The target is a putative enoyl-CoA hydratase/isomerase from Actinomycetes.

Target sequence: MADETEPVVCGVADGVATLELNRPAAGNALDLEVGQALEAALDEVGPDPAVRCVLLLGRGPMFCGGGDVASMAAAPDRRRFVRELADAAHRVVTRLDALDRPVVAGVQGAAAGAGLALTLSADVVVAGESARLLTAYAGIGLTPDCGTSWLLPRTVGLRRALDLALTGRVLTAREALDWGLVSRVCADDAVRADATALAQALAAGPATALGRTRRLLRDGYARSLPEQLDAEADTISRTSEGEEAAALIEAFLTRRR

Starting minibinder sequence: RRVRVRQGNYTFDADIEEGANGDPEVARLTRTPDDDPDDVGSYFAPLFLVDDDDDDYRTFEIPYYDNDDNEQILVIRLRR

Folding the sequences together gives this model.
């Protein structure tokens, strides 16, 4: 049985590493404790060859309802505290970005602030029909962190990103689907099952090729077309010599015969 | 818009956030324990509409976990 006291519950089964936020009484807010636990879990699962897909979940009624605003208000040196909190969260975002495997997220309830940022760090997002997504930073006089100012416009386009970030607008799950912020919408009580099934399907696939595809797509916005074409040629040629590719190429050829 | 509710050993302040049409969508929920008022938690939680038939009010539910890991429901009413 998972340890109910851990801020993040981590387990690997059937090639899926599940990282579950486990502070539901605190709305799964990304405080220092949760951030450090996520960092440690990612350091463990990232190099693990048994891990073929990473799944992000949140226990309880919401995925991640934001950052640790109460601690910011209480801190004697707010600038220092907020910088330390951001740096801890950014170590998580960096590790999610660097994964060589696909990342699936199941999002129920709320994904706000840092919770929206974690959603943006995932590759495929399953949202509950009642899920709500918002940047939240402007409402407390702050600016985005956790990669939001980089990821959000790359996901929904600059004008939609500005609308969300400046007006404080709350997106419904349906709007988020229409805008490309989430990939799927399902019944609220099906989020965990549907996200798990998707992660299992990806874990059963060609993990090396999927992870490298993820890298190419996520890096492409920072490259010129010629640079991206060179990266593509290097990646496909290296991938073609691997055992997964050899087996799937052979299977394709025998099926056609 | 702000609603204060006392429930269990907590005082909740819910600051309502609206969608594009002014509909209540999310609350910024601040939870203050009665026996440890410095242990304040704040996070965004969804609003679940459960009664829209009253002429003057809409009733919403906000699920939350108490410190004993039991699921609870906070009920709020918002004037139209």
């Amino acid at each position: 049985m998972a340890d109910e006291t851990e801020p993040v519950v981590c387990g690997v089964a059937d090639g899926v590493a599940t990282l579950e936020l486990n502070r539901p009484a605190a709305g799964n807010a990304l405080d220092l404790e949760v951030g450090q636990a996520l960092e440690a879990a990612l350091d463990e699962v990232g190099p693990d060859p048994a891990v073929r897909c990473v799944l992000l979940l949140g226990r309880g009624p919401m995925f991640c309802g934001g950052g640790d605003v109460a601690s910011m208000a209480a801190a004697p040196d707010r600038r220092r505290f907020v910088r330390e909190l951001a740096d801890a969260a950014h170590r998580v975002v960096t590790r999610l970005d660097a994964l060589d495997r696909p990342v699936v997220a199941g999002v129920q309830g709320a994904a706000a602030g840092a919770g929206l940022a974690l959603t943006l760090s995932a590759d495929v997002v399953v949202a509950g029909e009642s899920a709500r997504l918002l940047t939240a930073y402007a409402g407390i006089g702050l600016t985005p962190d956790c990669g939001t100012s980089w990821l959000l416009p790359r996901t929904v386009g600059l004008r939609r990103a500005l609308d969300l970030a400046l007006t404080g607008r709350v997106l419904t799950a349906r709007e988020a689907l229409d805008w490309g912020l989430v990939s799927r919408v399902c019944a609220d009580d099906a989020v965990r099952a549907d996200a798990t099934a998707l992660a299992q399907a990806l874990a059963a696939g060609p993990a090396t090729a999927l992870g490298r595809t993820r890298r190419l797509l996520r890096d492409g916005y920072a490259r010129s077309l010629p640079e991206q074409l060179d990266a593509e040629a290097d990646t496909i040629s290296r991938t073609s010599e691997g055992e997964e590719a050899a087996a799937l190429i052979e299977a394709f050829l025998t099926r056609r015969r | 818009r702000r609603v204060r509710v006392r429930q269990g050993n907590y005082t909740f302040d819910a600051d309502i956030e609206e969608g594009a049409n002014g509909d209540p969508e999310v609350a910024r929920l601040t939870r203050t324990p009665d026996d440890d008022p410095d242990d304040v938690g704040s996070y965004f939680a969804p609003l679940f509409l459960v009664d829209d038939d009253d002429d003057d009010y809409r009733t919403f539910e906000i699920p939350y976990y108490d410190n004993d890991d039991n699921e609870q429901i906070l009920v709020i009413r918002l004037r139209r």

All structures and binding changes here are computed predictions, not measurements.

Problem 1. The binder's P46, in a strand, rests against target G109. How does P46→L change predicted affinity?

Solution. It is predicted to lower it, so the starting sequence remains the working design. Leucine keeps G109 and reaches target R132, but binder E25 stops packing on target R132 and V170, and binder A45 leaves target M62. The larger side chain may displace its neighbors.

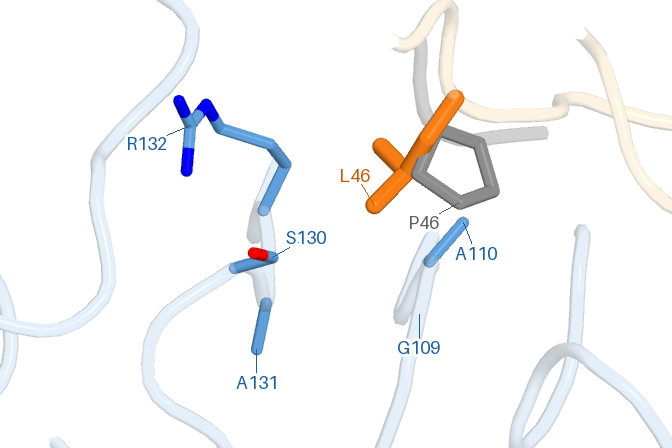
P46→L near target G109 and R132, with the old side chain gray, the new one orange and target residues blue. Only one of the repeated predictions is pictured each time, with dashes for its possible hydrogen bonds; a bond that most other predictions lack is treated as absent in the text.

Problem 2. Binder F44 makes a backbone hydrogen bond with target G65 and packs on G65, A112, L134 and A136. Binder Y65 lies on target P24, A25, G60 and P61. True or false: with F44→V and Y65→W, predicted binding stays about the same.

Solution. False; the variant is predicted to bind better and becomes the working design. Valine keeps the hydrogen bond and target A112 and L134, while tryptophan exchanges target A25 for R59. Binder R28 now reaches target A136 and I140, perhaps using room the phenylalanine vacates. Neither mutation can be credited alone.

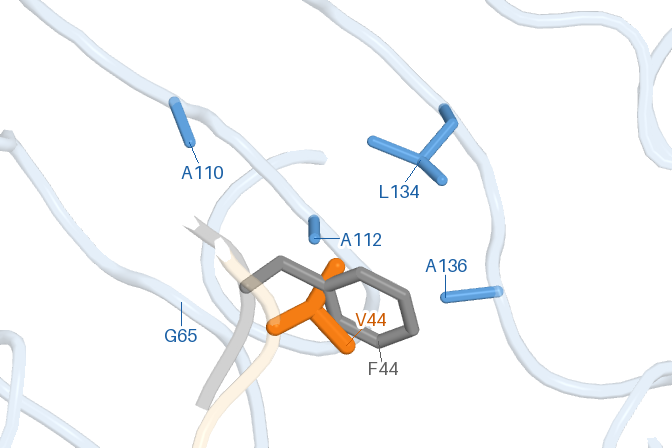
F44→V with target G65, A112, L134 and A136.

Problem 3. Binder E17 has no lasting contact with the target. Would E17→F make predicted binding worse or better?

Solution. Worse, in the model, and it is dropped. The ring only grazes target G139 and V170, and binder V26 loses target L134. In this setting, the hydrophobic group seems to find too little surface to cover.

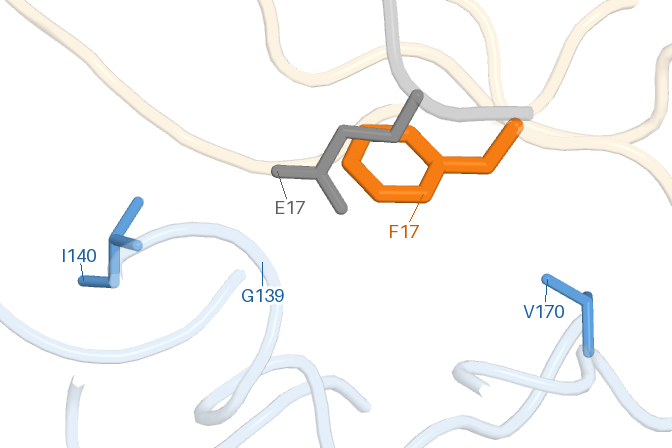
E17→F near target G139, I140 and V170.

Problem 4. Binder V26 packs on target L134 and V170, and binder R28 on target I140, with a hydrogen bond to the A136 backbone. Binder Y43 covers target A26, G27, M62 and G65, and binder P46 touches target G109 and R132. Rate the combination V26→D, R28→Q, Y43→L and P46→I.

Solution. Very harmful to predicted binding, and it is rejected. The model cannot place this binder reliably, so its contacts are unknown. A charge beside hydrophobic residues and the loss of a broad ring are both plausible causes.

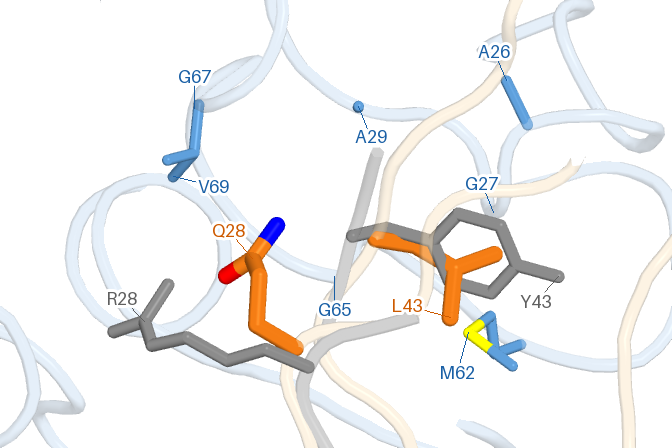
Y43→L and R28→Q, laid onto the earlier design's pose, with target A26, G27, M62 and G65.

Problem 5. Binder R28 hydrogen-bonds to the backbone of target A136 and leans on I140. Label R28→A as a gain, a loss or neutral.

Solution. A predicted loss, so arginine stays. Alanine makes no lasting contact, and binder V26 slips off target L134. Arginine probably suits this spot because it offers both a long stem for packing and a tip that donates hydrogen bonds.

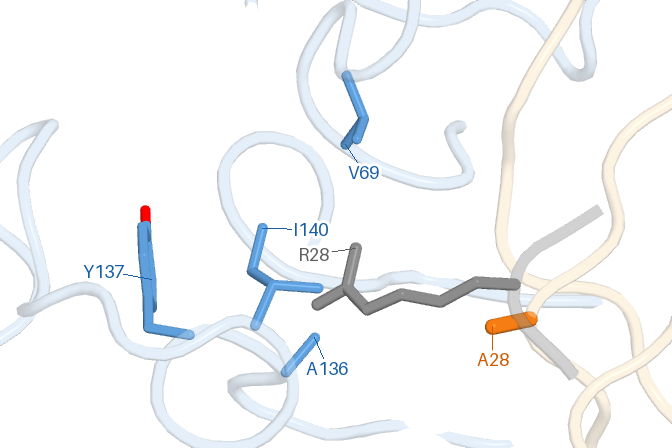
R28→A with target A136, Y137 and I140.

Problem 6. Binder G41, in a strand, makes no consistent target contact. Choose one label for G41→V: beneficial, detrimental or neutral.

Solution. Beneficial to predicted binding, and it joins the working design. Valine packs on target A26, and binder V44 now packs on target G65. The branched side chain likely fills a gap, and it may also steady the strand, since valine favors that conformation more than glycine does.

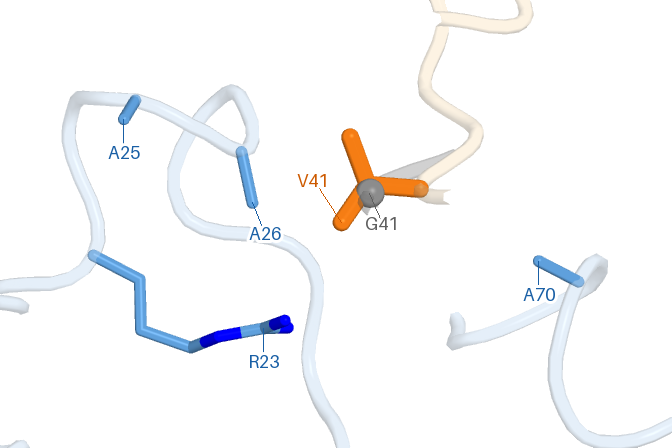
G41→V near target A25, A26 and A70.

Problem 7. Binder A45 sits against target M62. How does A45→I change predicted affinity?

Solution. It is predicted to lower it sharply, so alanine stays. Isoleucine touches target P61 as well as M62. Binder P46 and W65 gain target R132 and A25, respectively, while binder V26 loses target L134. These contacts do not explain so large a drop, though the site may be too tight for isoleucine.

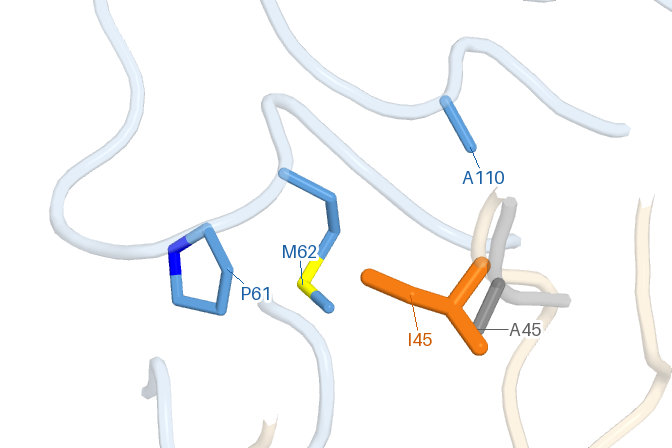
A45→I with target P61, M62 and A110.

Problem 8. Binder V26 packs on target R132, L134 and V170. True or false: the V26→A variant and the working design are predicted to bind about equally.

Solution. False; the variant is predicted to bind better and is carried forward. Alanine keeps only V170, but binder E17 now packs on target L134, and binder E18 forms a backbone hydrogen bond with target V170. Binder R31 stops packing on target A25. Removing bulk apparently lets the neighboring strand settle against the target.

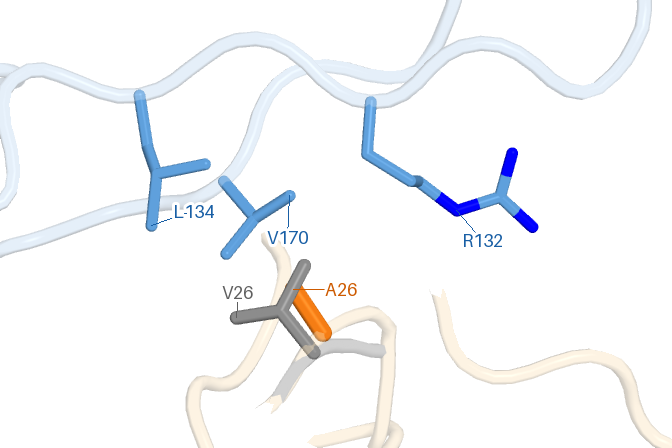
V26→A with target R132, L134 and V170.

Problem 9. In a binder loop, G19 brushes target R169 and V170, and A20 packs on R169. Binder F48 touches target S130, and binder W65 covers target P24, R59, G60 and P61. Would G19→V, A20→W, F48→S and Y65's replacement W65→L together make predicted binding worse or better?

Solution. Much worse, by prediction, and none is kept. Binder positions 19, 20 and 48 lose touch with the target, and leucine holds only target P24 and P61. The hydrogen bonds from binder E18 and R28 also vanish. Losing two aromatic surfaces or disturbing the loop could each contribute.

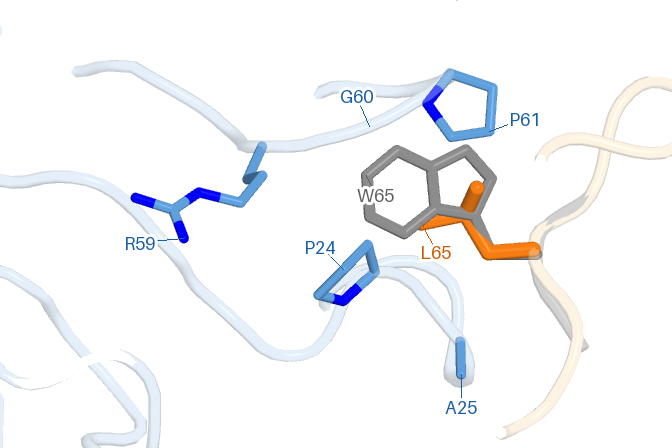
W65→L with target P24, R59, G60 and P61.

Problem 10. Binder E17 touches target L134, and binder Y43 covers target A26, G27, M62 and G65. Binder F48 rests on target S130, while binder D69 skims target P24, A25 and R59. Rate the combination E17→F, Y43→F, F48→Y and D69→E.

Solution. Beneficial in the prediction, and all four enter the working design. Binder F17 packs on target L134, A136 and V170, and binder F43 keeps the tyrosine's contacts. Binder Y48 adds a hydrogen bond to the target's S130 backbone and packs on R132. Binder E69 packs on target P24 and forms a salt bridge with R59.

E17→F alone lowers predicted binding in trial 3. The smaller residue now at binder position 26 may make room for the ring, but this trial cannot assign credit.

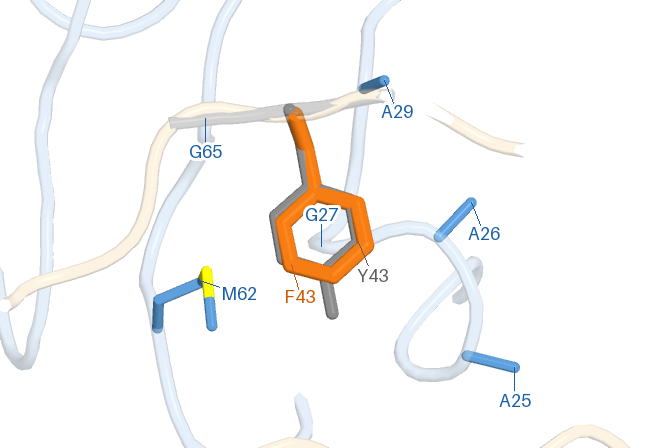
Y43→F with target A26, G27, M62 and G65.

Problem 11. Binder A20 packs on target R169, and binder S42 lightly touches target A29, G67, V69 and A70. Label the variant with A20→D and S42→V as a gain, a loss or neutral.

Solution. Neutral for predicted binding, so the working design stands. Aspartate forms a salt bridge with target R169 but sits near the like-charged E175, and valine packs on target V69 and A70. Repulsion may offset the new contacts.

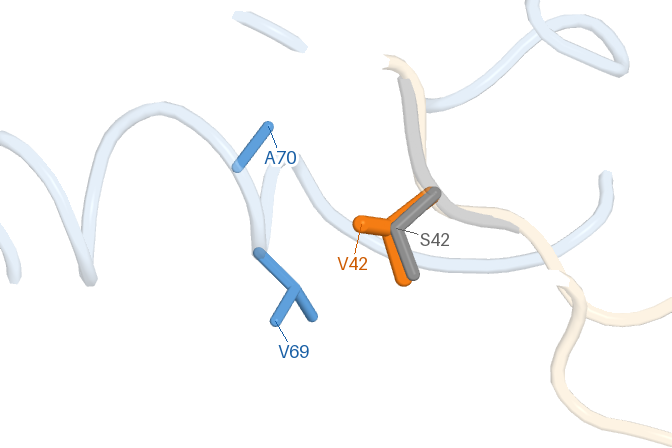
S42→V with target V69 and A70.

Problem 12. Binder E25 packs on target R132 and V170, holding R132 by a salt bridge and a backbone hydrogen bond. Binder A26 touches target L134 and V170, binder P46 touches target M62 and G109, and binder Y48 engages target S130 and R132. Choose one label for E25→Y, A26→S, P46→K and Y48→G together: beneficial, detrimental or neutral.

Solution. Strongly detrimental to predicted binding, and the set is discarded. No dependable binding arrangement emerges. Removing an acid and a ring from around target R132 while adding a positive charge nearby may be responsible.

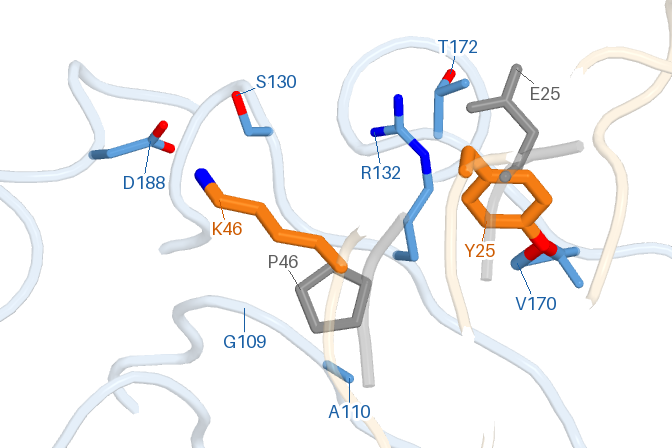
E25→Y and P46→K with target G109, S130, R132 and V170.

Problem 13. Binder A26 lies against target L134 and V170. How does A26→I change predicted affinity?

Solution. A large drop is predicted, so alanine remains. Isoleucine adds target R132, but binder F17 loses target L134, A136 and V170. As in trial 8, bulk at binder position 26 appears to keep the neighboring strand away from this hydrophobic patch.

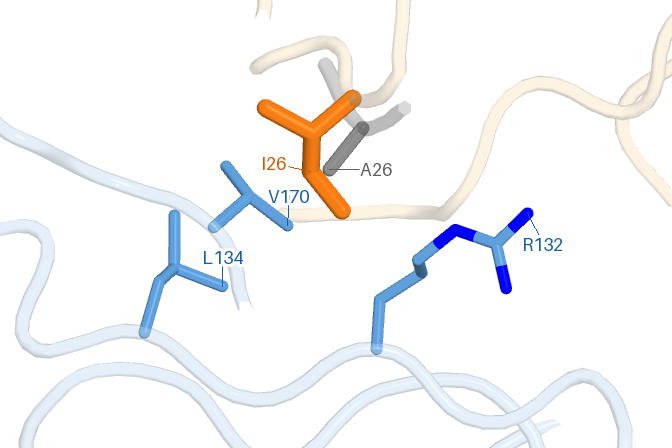
A26→I with target R132, L134 and V170.

Problem 14. Binder E18 pairs through its backbone with target V170, and binder A20 packs on target R169. Binder L47 grazes target R132, and binder P63 rests on target P61. True or false: E18→M, A20→Y, L47→K and P63→V together leave predicted binding about the same.

Solution. False; the variant is predicted to bind worse and is dropped. Methionine and tyrosine keep the old contacts, but lysine puts a positive charge near target R132, and valine only brushes target P61 and M62. Binder E25 loses its backbone hydrogen bond, and binder A26 loses its packing. Repulsion and looser packing are likely, though untested separately.

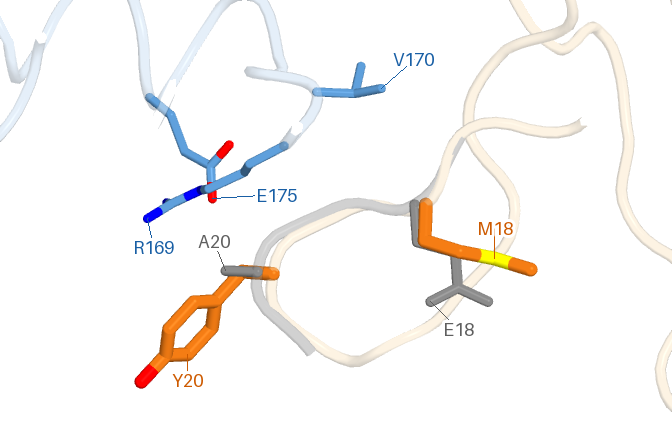
E18→M and A20→Y with target R169, V170 and E175.

Problem 15. Binder E25 engages target R132 and V170, and binder R28 holds target A136 and I140. Binder S42 skims target A29, G67, V69 and A70, and binder N67 skims target A25. Would E25→F, R28→A, S42→E and N67→D together make predicted binding worse or better?

Solution. Far worse, in the model, and they are rejected. The binder shifts to a different pose, with phenylalanine on target R132 and L134, glutamate just reaching target A25, and alanine and aspartate out of contact. Losing polar anchors at both binder positions 25 and 28 may permit the shift.

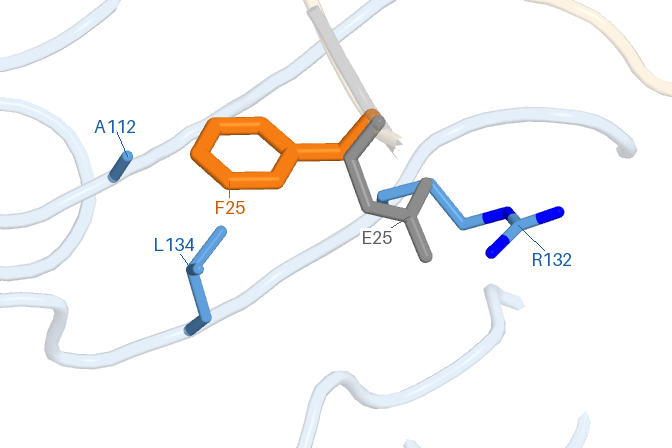
E25→F with target A112, R132 and L134, the old binder laid onto the new pose.

Problem 16. Binder E25 has a salt bridge and a backbone hydrogen bond with target R132, and packs on R132 and V170. Rate E25→Q.

Solution. Neutral by prediction, and the working design keeps glutamate. Glutamine preserves the packing and the backbone bond, and replaces the salt bridge with a hydrogen bond. Shape and hydrogen bonding seem to matter more here than charge.

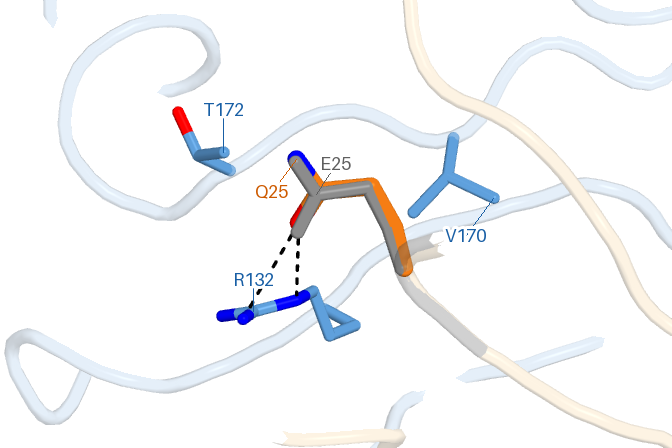
E25→Q with target R132, V170 and T172.

Problem 17. Binder R28 hydrogen-bonds to target A136 and packs on I140, while binder S42 lies loosely by target A29, G67, V69 and A70. Label the variant with R28→M and S42→P as a gain, a loss or neutral.

Solution. A predicted loss, so neither is kept. Methionine retains target I140 but not the hydrogen bond, and proline packs on target A70. Binder F43 loses target A26 and G27, and binder F17 exchanges target A136 for G168. The missing bond, a strand distorted by proline, or both could be responsible.

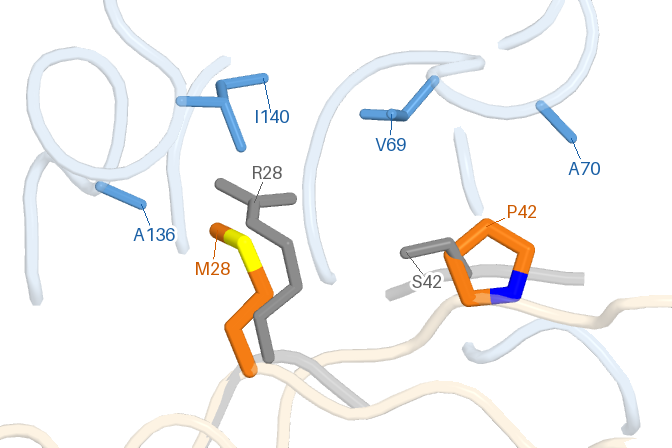
R28→M and S42→P with target V69, A70, A136 and I140.

Problem 18. Binder E69 packs on target P24 and forms a salt bridge with R59. Choose one label for E69→H: beneficial, detrimental or neutral.

Solution. Neutral for predicted binding, so glutamate stays. Histidine keeps target P24 without the salt bridge, and binder L47 gains a backbone hydrogen bond to target R132. The salt bridge may contribute little, or the new bond may compensate.

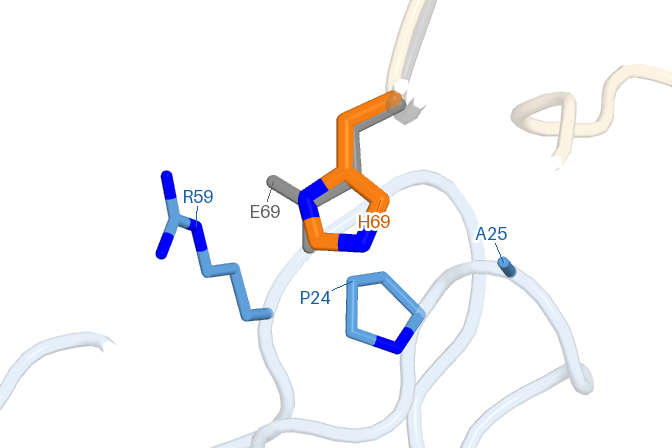
E69→H with target P24, A25 and R59.

The best design overall comes from trial 10 and carries E17→F, V26→A, G41→V, Y43→F, F44→V, F48→Y, Y65→W and D69→E. It is predicted to bind far better than the starting sequence, with a confidently modelled interface.

Final sequence: RRVRVRQGNYTFDADIFEGANGDPEAARLTRTPDDDPDDVVSFVAPLYLVDDDDDDYRTFEIPYWDNDENEQILVIRLRR

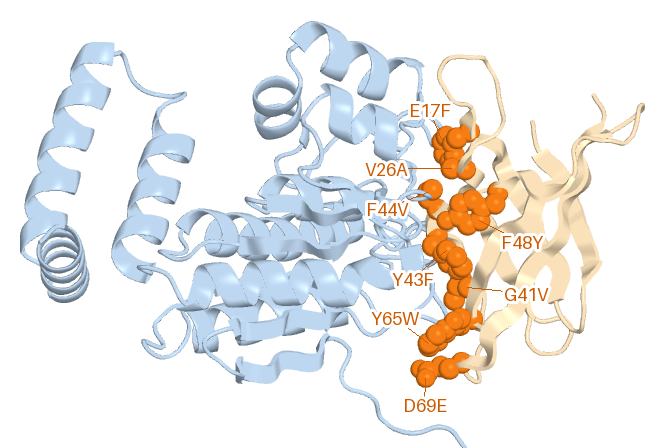
The whole final complex, with the target pale blue, the binder pale orange and the side chains that differ from the start as orange spheres.

The predictions favor a binder that lies close to this target, with backbone hydrogen bonds from binder positions 18 and 44 to target V170 and G65. They favor alanine at binder 26 and 45, proline over leucine at 46, and valine over glycine at 41. Arginine at binder 28 reaches both target A136 and I140, while either glutamate or glutamine at binder 25 suits target R132.

Aromatic binder residues cover the surrounding surface: F17 on target L134, A136 and V170, F43 on target M62 and G65, Y48 on target S130 and R132, and W65 on target P24 and R59 to P61. Support for these rings comes only from combined mutations, and F17 appears to need a small neighbor at 26.

Above all, the predictions argue against bulk at binder 26 and 45 and against shortening binder R28. More tentatively, they disfavor positive charge near target R132 and proline at binder 42. Salt bridges to target R132 and R59 appear replaceable, and an added contact is a poor trade when it pushes a neighbor off the target.